Minibinder design against an Oikopleura dioica HMG box domain-containing protein

Target, the HMG box domain-containing protein (possibly a single domain of it): MGRAKKDPNAPKRPQTAFFLFAADNRADAKKCLPEGSRVSEVAKKLGVMWKEVDAKTKEKYQSQAEENKAKYAEEMEAYRNSQAVTANDSE

Starting binder: SELSEEKIEELAEKLKDIFQDKIDKAEEKLEKKKGKEPVEELVDELAMEGHIAMYDIAEKNIEKGEEGVYEKAEKVFEKLIKKFEKKIEEVANQ

The predicted pose of the binder on its target:
């Protein structure tokens, strides 16, 4: 749920580059750790992997995050305008 | 157990939305003052630290219920944001 709170029609907040990387690489991070490792240890491993990732890969995620952020800004503007049009939903 | 792990991950995902909002506000504020390049490099570090913190907070506080997790998380996230802002000022003053 974004800043609009509880509205299923509100645009989803975009993730930063690191969060996008973490989603793609969580399984690999788990494989690097002993079985039964805590969830917070997986998060720490993802941070280490991010610091070691090559520049092209990091730039890819950073570019995607910037594109998603720009799209979100446009979607939020349209969403706010649609809220003004649907005043009869004030109940 | 598997159920406990699932609940921790679910709470961490909710915390991610909250932290992302704080990142966005801090990033926007500081980009106006310091330009995009120094802020962008440090945003990734901030996200990484917050990612670790949100899972750690959820794991340690899940027995206190969601309200307890959120209260702890707000305090930790505000500290991370202040640390980030300080780093931006240090870089900009070189």
């Amino acid at each position: 749920m974004g800043r609009a709170k509880k509205d299923p029609n509100a645009p989803k907040r975009p993730q930063t580059a690191f969060f996008l990387f973490a989603a793609d690489n969580r399984a690999d991070a788990k494989k690097c750790l002993p079985e039964g490792s805590r969830v917070s240890e997986v998060a720490k491993k993802l941070g280490v992997m991010w610091k070691e990732v090559d520049a092209k890969t990091k730039e890819k995620y950073q570019s995607q995050a910037e594109e998603n952020k720009a799209k979100y800004a446009e979607e939020m503007e349209a969403y706010r305008n649609s809220q003004a049009v649907t005043a009869n939903d004030s109940e | 157990s598997e159920l406990s792990e699932e609940k921790i991950e679910e709470l961490a995902e909710k915390l991610k939305d909250i932290f992302q909002d704080k990142i966005d506000k801090a990033e926007e504020k500081l980009e106006k003052k310091k330009g995009k390049e120094p802020v962008e490099e440090l945003v990734d570090e901030l996200a990484m630290e917050g990612h670790i913190a949100m899972y750690d907070i959820a794991e340690k506080n899940i027995e206190k219920g969601e309200e307890g997790v959120y209260e702890k998380a707000e305090k930790v996230f505000e500290k991370l944001i202040k640390k980030f802002e300080k780093k931006i000022e240090e870089v900009a003053n070189q």

No experiment stands behind the structures or binding outcomes described here; all are computed predictions.

Mutant 1. E27D appeared inconsequential for predicted binding. E27, on the binder's first helix, formed a salt bridge with target K69, and the shorter aspartate kept it, suggesting that either acid could reach the lysine. Binder Q20 lost its packing against target P14 at no evident cost. The starting design remained the reference, the best design so far.

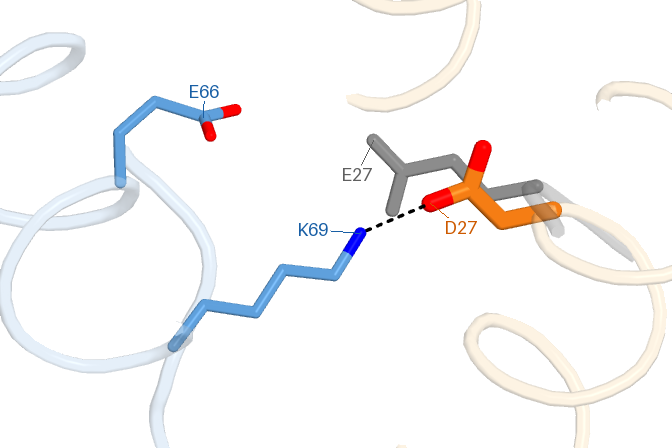
Close-up of E27D with target E66 and K69, showing the old side chain in gray, the new one in orange and target residues in blue. Throughout, dashed lines are the polar contacts of just the one model drawn; the description keeps to bonds found in a majority of the models.

Mutant 2. The F19R+E27D variant's predicted binding paralleled that of the reference. Binder F19, on the first helix, had only grazed the target's own F19, and arginine found no stable partner. This time D27 merely brushed target K69, and binder Q20 lost its hold on target P14, Q15 and T16, while binder A47 and I52 gained packing on target T16 and F18, respectively. The K69 salt bridge therefore seemed dispensable in this setting. Neither substitution was kept.

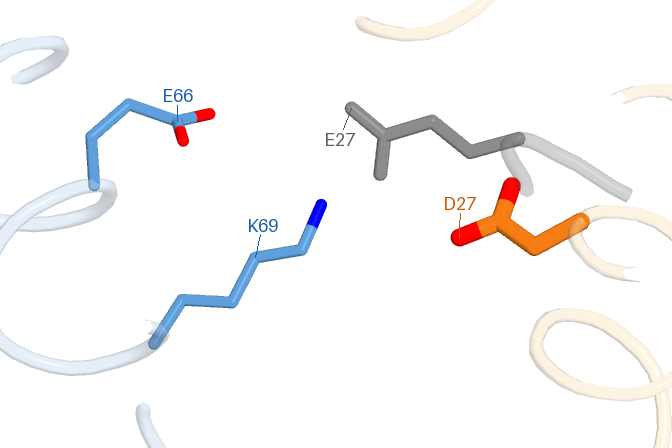
Close-up of E27D with target E66 and K69.

Mutant 3. The modelled complex with the binder bearing E9F+D44F was likely no different in strength from the reference complex. On the first helix, F9 traded a salt bridge with target R26 for packing against the same arginine. On the second, F44 still lay against target W50, but its ring could not replace the aspartate's hydrogen bond to target Q62. Added nonpolar contact may have offset the lost polar interactions, though the separate effects were unknown. The reference stood.

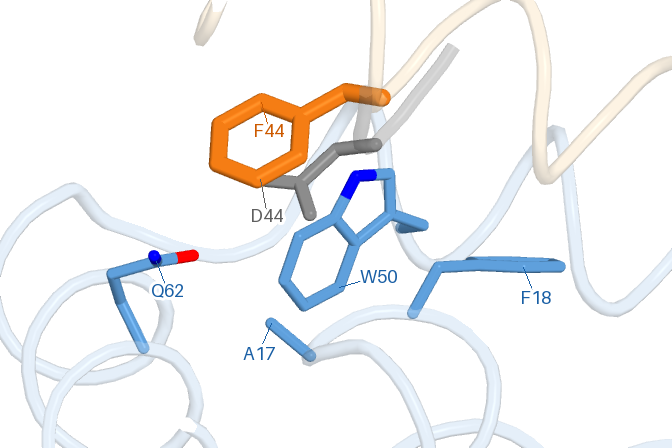
Close-up of D44F with target A17, F18, W50 and Q62.

Mutant 4. E10A appeared to make no difference to predicted binding. Although next to the interface residue E9 on the binder's first helix, position 10 had no lasting contact with the target as either glutamate or alanine. Removing its charge presumably left the interface undisturbed, and the substitution was dropped.

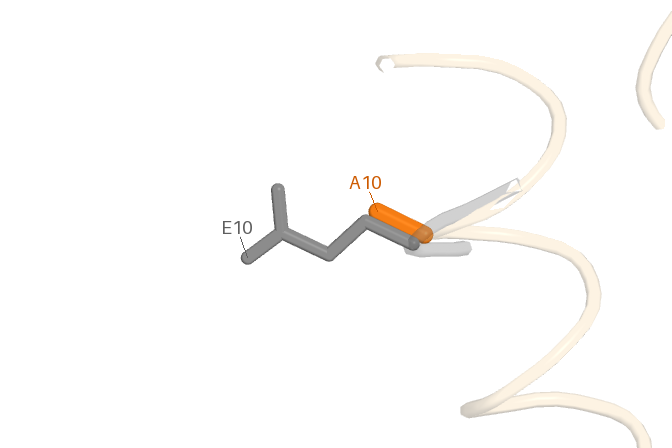
Close-up of E10A, with no target residue near enough to be drawn.

Mutant 5. The D44N+H51T variant was predicted to bind on a par with the reference. Both positions lay on the binder's second helix. N44 retained the contacts with target W50 and Q62 and added hydrogen bonds to the backbone of target A17 and F18. H51 had nestled among target F18, F19, A43 and L46, whereas the smaller threonine reached only F18. Binder Q20 also lost its contacts with target P14, Q15 and T16. A gain at one position might have masked a loss at the other. The pair was not adopted.

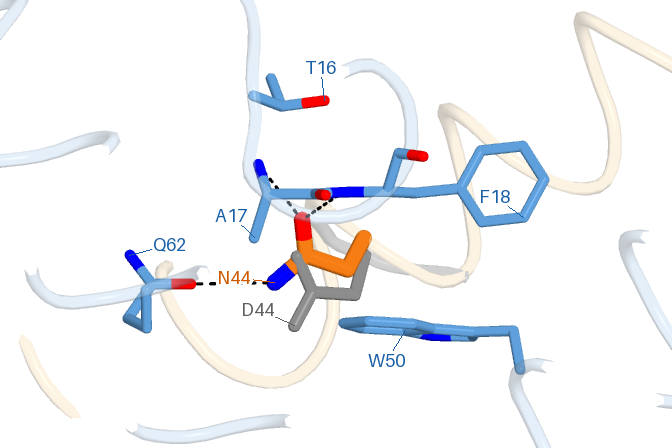
Close-up of D44N with target T16, A17, F18, W50 and Q62.

Mutant 6. The modelled complex with the binder bearing D44N alone was likely tighter than with the reference. Asparagine preserved the packing on target W50 and the hydrogen bond to Q62, and it also packed on target F18 and hydrogen-bonded to its backbone. Unlike aspartate, a neutral amide can donate hydrogen bonds and is cheaper to bury beside aromatic rings, which plausibly explained the gain. By comparison, H51T appeared to have cancelled this benefit in mutant 5. The D44N design became the reference.

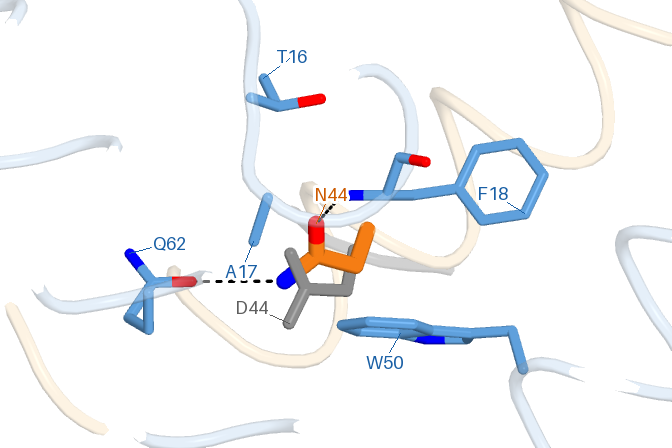
Close-up of D44N with target T16, A17, F18, W50 and Q62.

Mutant 7. P38G+V76K appeared beneficial to predicted binding. Position 38 lay in a binder loop ahead of the second helix and position 76 on the third helix, and neither had steady contact with the target before or after. The only interface change was the loss of packing between binder M54 and target F19, so the contacts did not explain the gain. An effect on the binder's own fold was possible, but neither substitution could be credited separately. Both joined D44N in the reference.

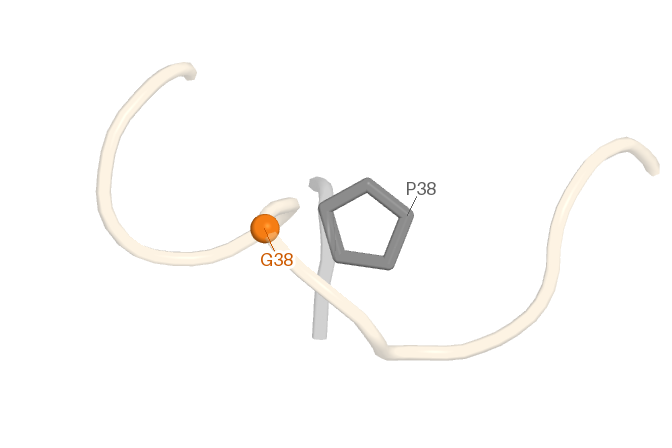
Close-up of P38G, with no target residue near enough to be drawn.

Mutant 8. The D24S variant's computed binding matched that of the reference. D24, on the first helix, had formed a salt bridge with R13 in a target loop, and serine simply packed against that arginine. Binder Q20 gained a hydrogen bond to the backbone of target P14. That bond may have compensated, or the salt bridge may have contributed little, as is common for exposed ion pairs. D24 was retained.

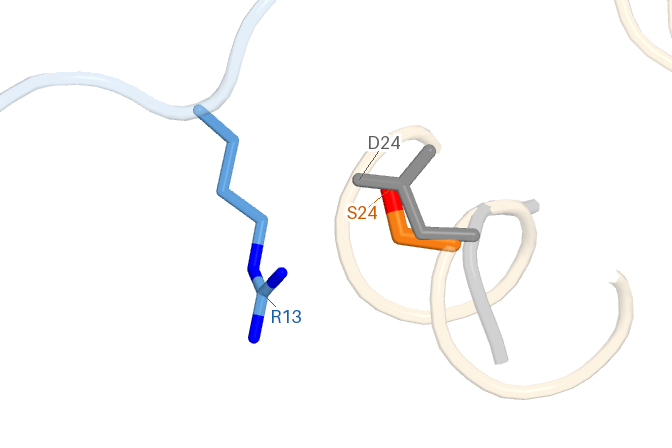
Close-up of D24S with target R13.

Mutant 9. The modelled complex with the binder bearing E9Y+M48I was likely tighter than the reference complex. Y9 gave up the salt bridge with target R26 but packed against both R26 and V39. On the second helix, I48 occupied the same site as methionine, against target F18, G47, W50 and K51. Binder E59 picked up a hydrogen bond to the backbone of target V39, while binder Q20 left target F19. The tyrosine's broader contact or the more rigid isoleucine could have helped, but neither was tested alone. Both were carried into the new reference.

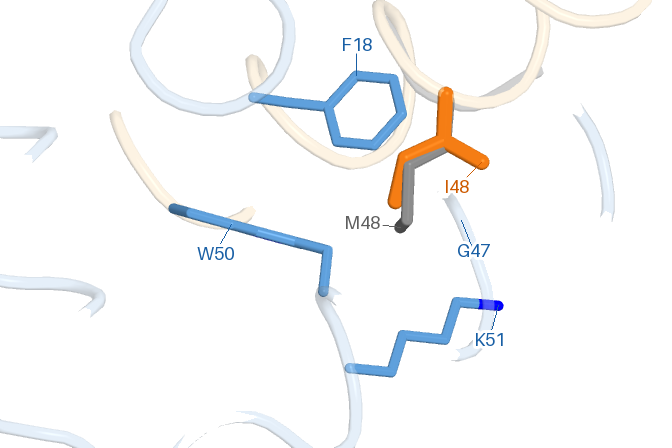
Close-up of M48I with target F18, G47, W50 and K51.

Mutant 10. I23M+E40F appeared detrimental to predicted binding. I23, on the first helix, had packed against target T16 and F19, and methionine kept only F19. Nearby, binder Q20 lost its packing on target P14 and Q15. On the second helix, F40 rested against target Q62 as the glutamate had, and elsewhere binder Y70 gained contact with target R3. A poorer fit along the target's P14 to T16 loop was one possible cause. The reference was unchanged.

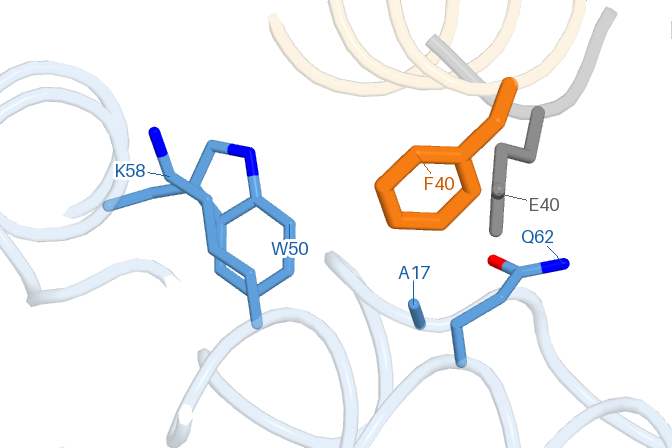
Close-up of E40F with target A17, W50, K58 and Q62.

Mutant 11. The E40F variant's predicted binding paralleled that of the reference. The ring extended the glutamate's contact with target Q62 to A17 and W50, but binder N44 lost its hydrogen bond to Q62 and binder I48 its packing on target K51. These changes may have balanced out, and E40F was not kept. Its neutrality here pointed to I23M, alone or in combination, as the likelier liability in mutant 10.

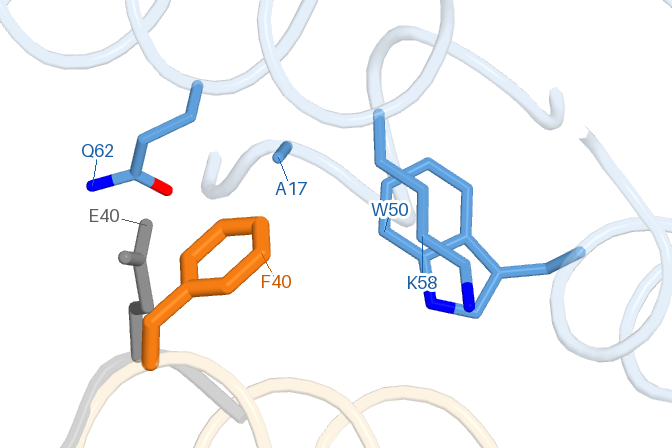
Close-up of E40F with target A17, W50, K58 and Q62.

Mutant 12. The modelled complex with the binder bearing Y55T+K60D was likely about as tight as with the reference. On the second helix, T55 kept the tyrosine's packing on target V39 and S40 but lost A43 and the hydrogen bond to R26. K60 had hardly reached target R38, whereas D60 formed a salt bridge with it. Binder D56 gained contacts with target R38 and S40, while binder E59 lost its bond to the S40 backbone. Better charge pairing may have made up for the missing ring. Neither substitution was carried forward.

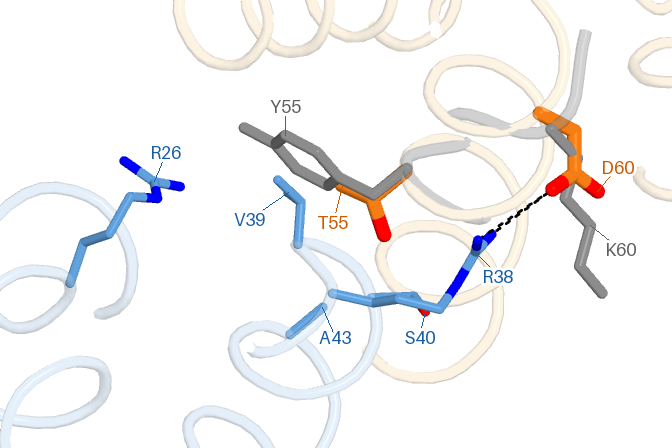
Close-up of Y55T+K60D with target R26, R38, V39, S40 and A43.

Mutant 13. Q20K+E40F appeared to weaken predicted binding. Q20, on the first helix, had packed on target P14 and Q15 and hydrogen-bonded to the T16 backbone. Lysine lost all of this and lay against target R13, a residue of like charge. F40 touched target A17 and Q62, with the same losses at binder N44 and I48 as in mutant 11. Since E40F alone had been neutral, Q20K was the likelier cause. Charge may have mattered, because mutants 2 and 5 had shed the same Q20 contacts without a net penalty. The pair was discarded.

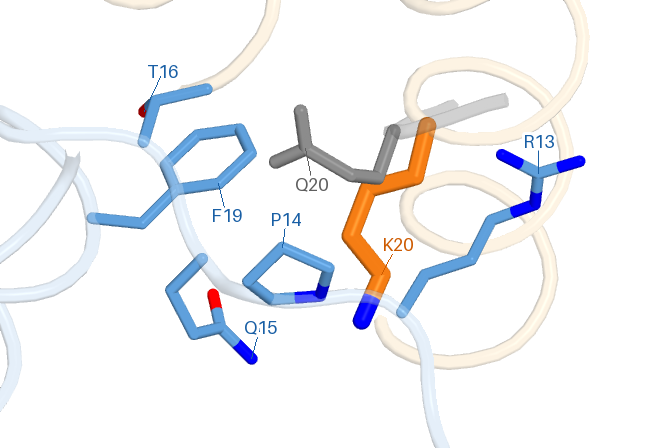
Close-up of Q20K with target R13, P14, Q15, T16 and F19.

Mutant 14. The E27N+E59K variant's predicted binding fell far below that of the reference. The binder could no longer be placed reliably on the target, so no new contacts could be read. E27 had paired with target K69. E59, on the second helix, had formed a salt bridge with target R38 and hydrogen bonds to the V39 and S40 backbone and the S40 side chain. Lysine would face a like charge there and could not accept those bonds. As the K69 bridge had seemed expendable in mutant 2, E59K was the stronger suspect, though it was not isolated. Neither substitution was kept.

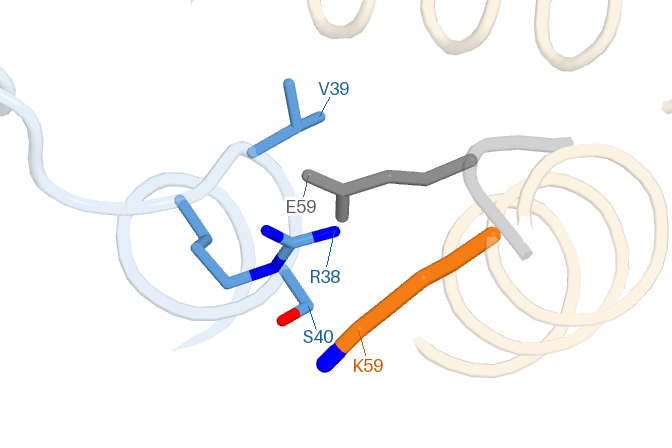
Close-up of E59K with target R38, V39 and S40.

Mutant 15. The modelled complex with the binder bearing D21Q+D24S was likely no tighter or looser than with the reference. Both first-helix aspartates had formed salt bridges with target R13. Their neutral replacements only skimmed it, with Q21 also grazing target K6. Elsewhere, binder E31 paired with target K69, and binder Q20 and Y55 gained packing on target F19 and R26, respectively. Together with mutant 8, this suggested that ion pairing with R13 was replaceable. The reference stood.

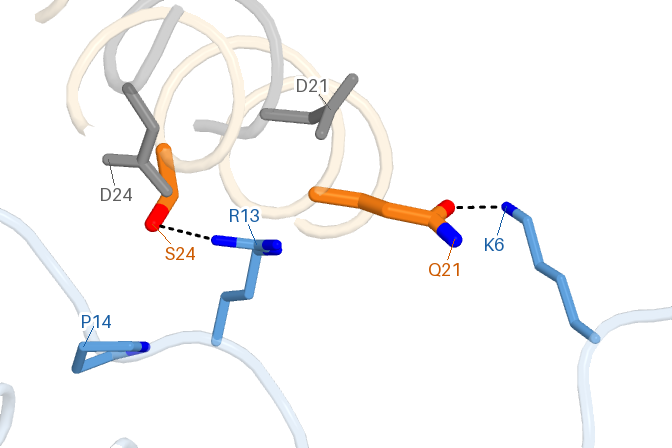
Close-up of D21Q+D24S with target K6, R13 and P14.

Mutant 16. Q20Y+E59D appeared highly detrimental to predicted binding. Y20 kept the hydrogen bond to the target T16 backbone and spread over R13, Q15, T16 and F19, while binder D21 lost packing on target R13 and binder I23 on target F19. D59 kept the salt bridge to target R38 and a hydrogen bond to S40, but no longer bonded to the V39 and S40 backbone. The shorter acid may have lacked the necessary reach, or the bulky tyrosine may have displaced its neighbors. The two effects could not be separated, and both substitutions were dropped.

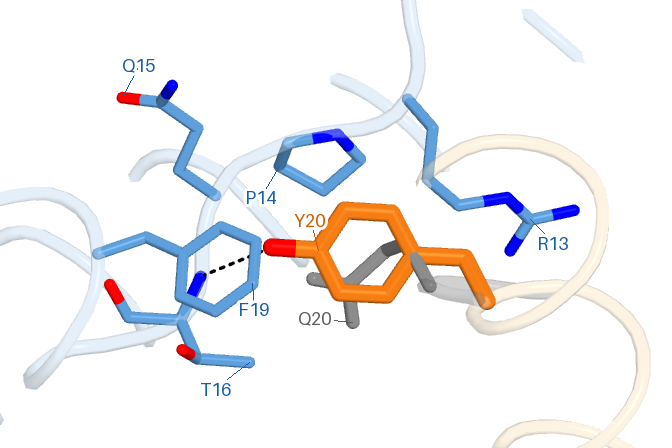
Close-up of Q20Y with target R13, P14, Q15, T16 and F19.

Mutant 17. The I48A variant's predicted binding underperformed the reference. Isoleucine had covered target F18, G47, W50 and K51, whereas alanine touched only F18. Binder E5 also lost a salt bridge with target K30, and binder Q20 lost its contacts with target P14 and T16. New contacts from binder K16, F19 and Q20 to target Q15 and F19 evidently did not compensate. Since both methionine and isoleucine had filled this site, lost nonpolar bulk was the likely cause. I48 was retained.

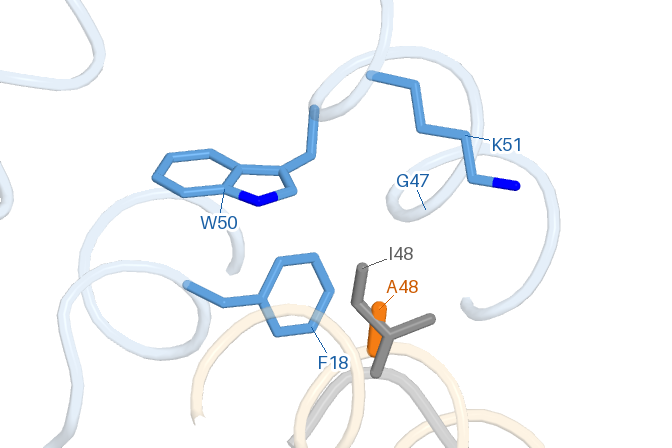
Close-up of I48A with target F18, G47, W50 and K51.

The best design overall was mutant 9, carrying E9Y+P38G+D44N+M48I+V76K. It was predicted to bind far better than the starting design, with a confidently modelled interface.

Final binder: SELSEEKIYELAEKLKDIFQDKIDKAEEKLEKKKGKEGVEELVNELAIEGHIAMYDIAEKNIEKGEEGVYEKAEKKFEKLIKKFEKKIEEVANQ

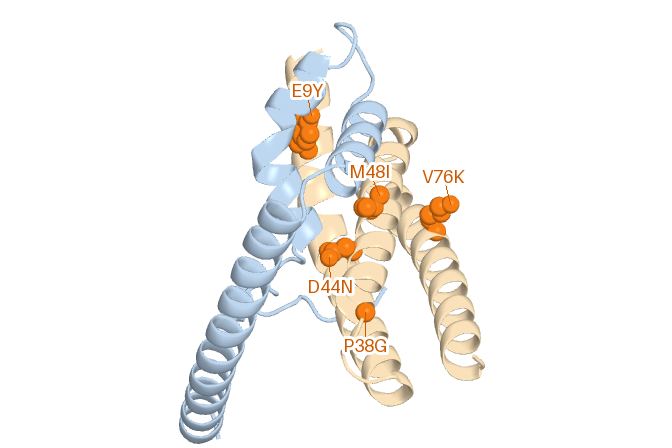
The whole final complex, with the target in pale blue, the binder in pale orange and the side chains that differ from the start as orange spheres.

The predictions favored a binder whose second helix covered the target's aromatic surface at F18, F19 and W50. The clearest preferences were for asparagine at binder position 44, able to bond with the target's F18 backbone and Q62, and for a large nonpolar side chain at 48. Histidine at 51 also seemed to contribute. Further along, glutamate at binder position 59 engaged target R38, V39 and S40, and both mutants that altered it were predicted to bind far worse, although each carried a second substitution. On the first helix, the predictions favored keeping Q20 and I23 against the target's P14 to F19 stretch. Y9 over target R26 and V39 was favored only together with M48I, and P38G and V76K only as a pair.

The binder's salt bridges to target R13 and K69 seemed less important, and positions 10 and 40 tolerated the changes tried. The predictions argued against shrinking binder position 48 or 51 and, less directly, against methionine at 23, lysine or tyrosine at 20, and shortening or reversing the charge of the acid at 59.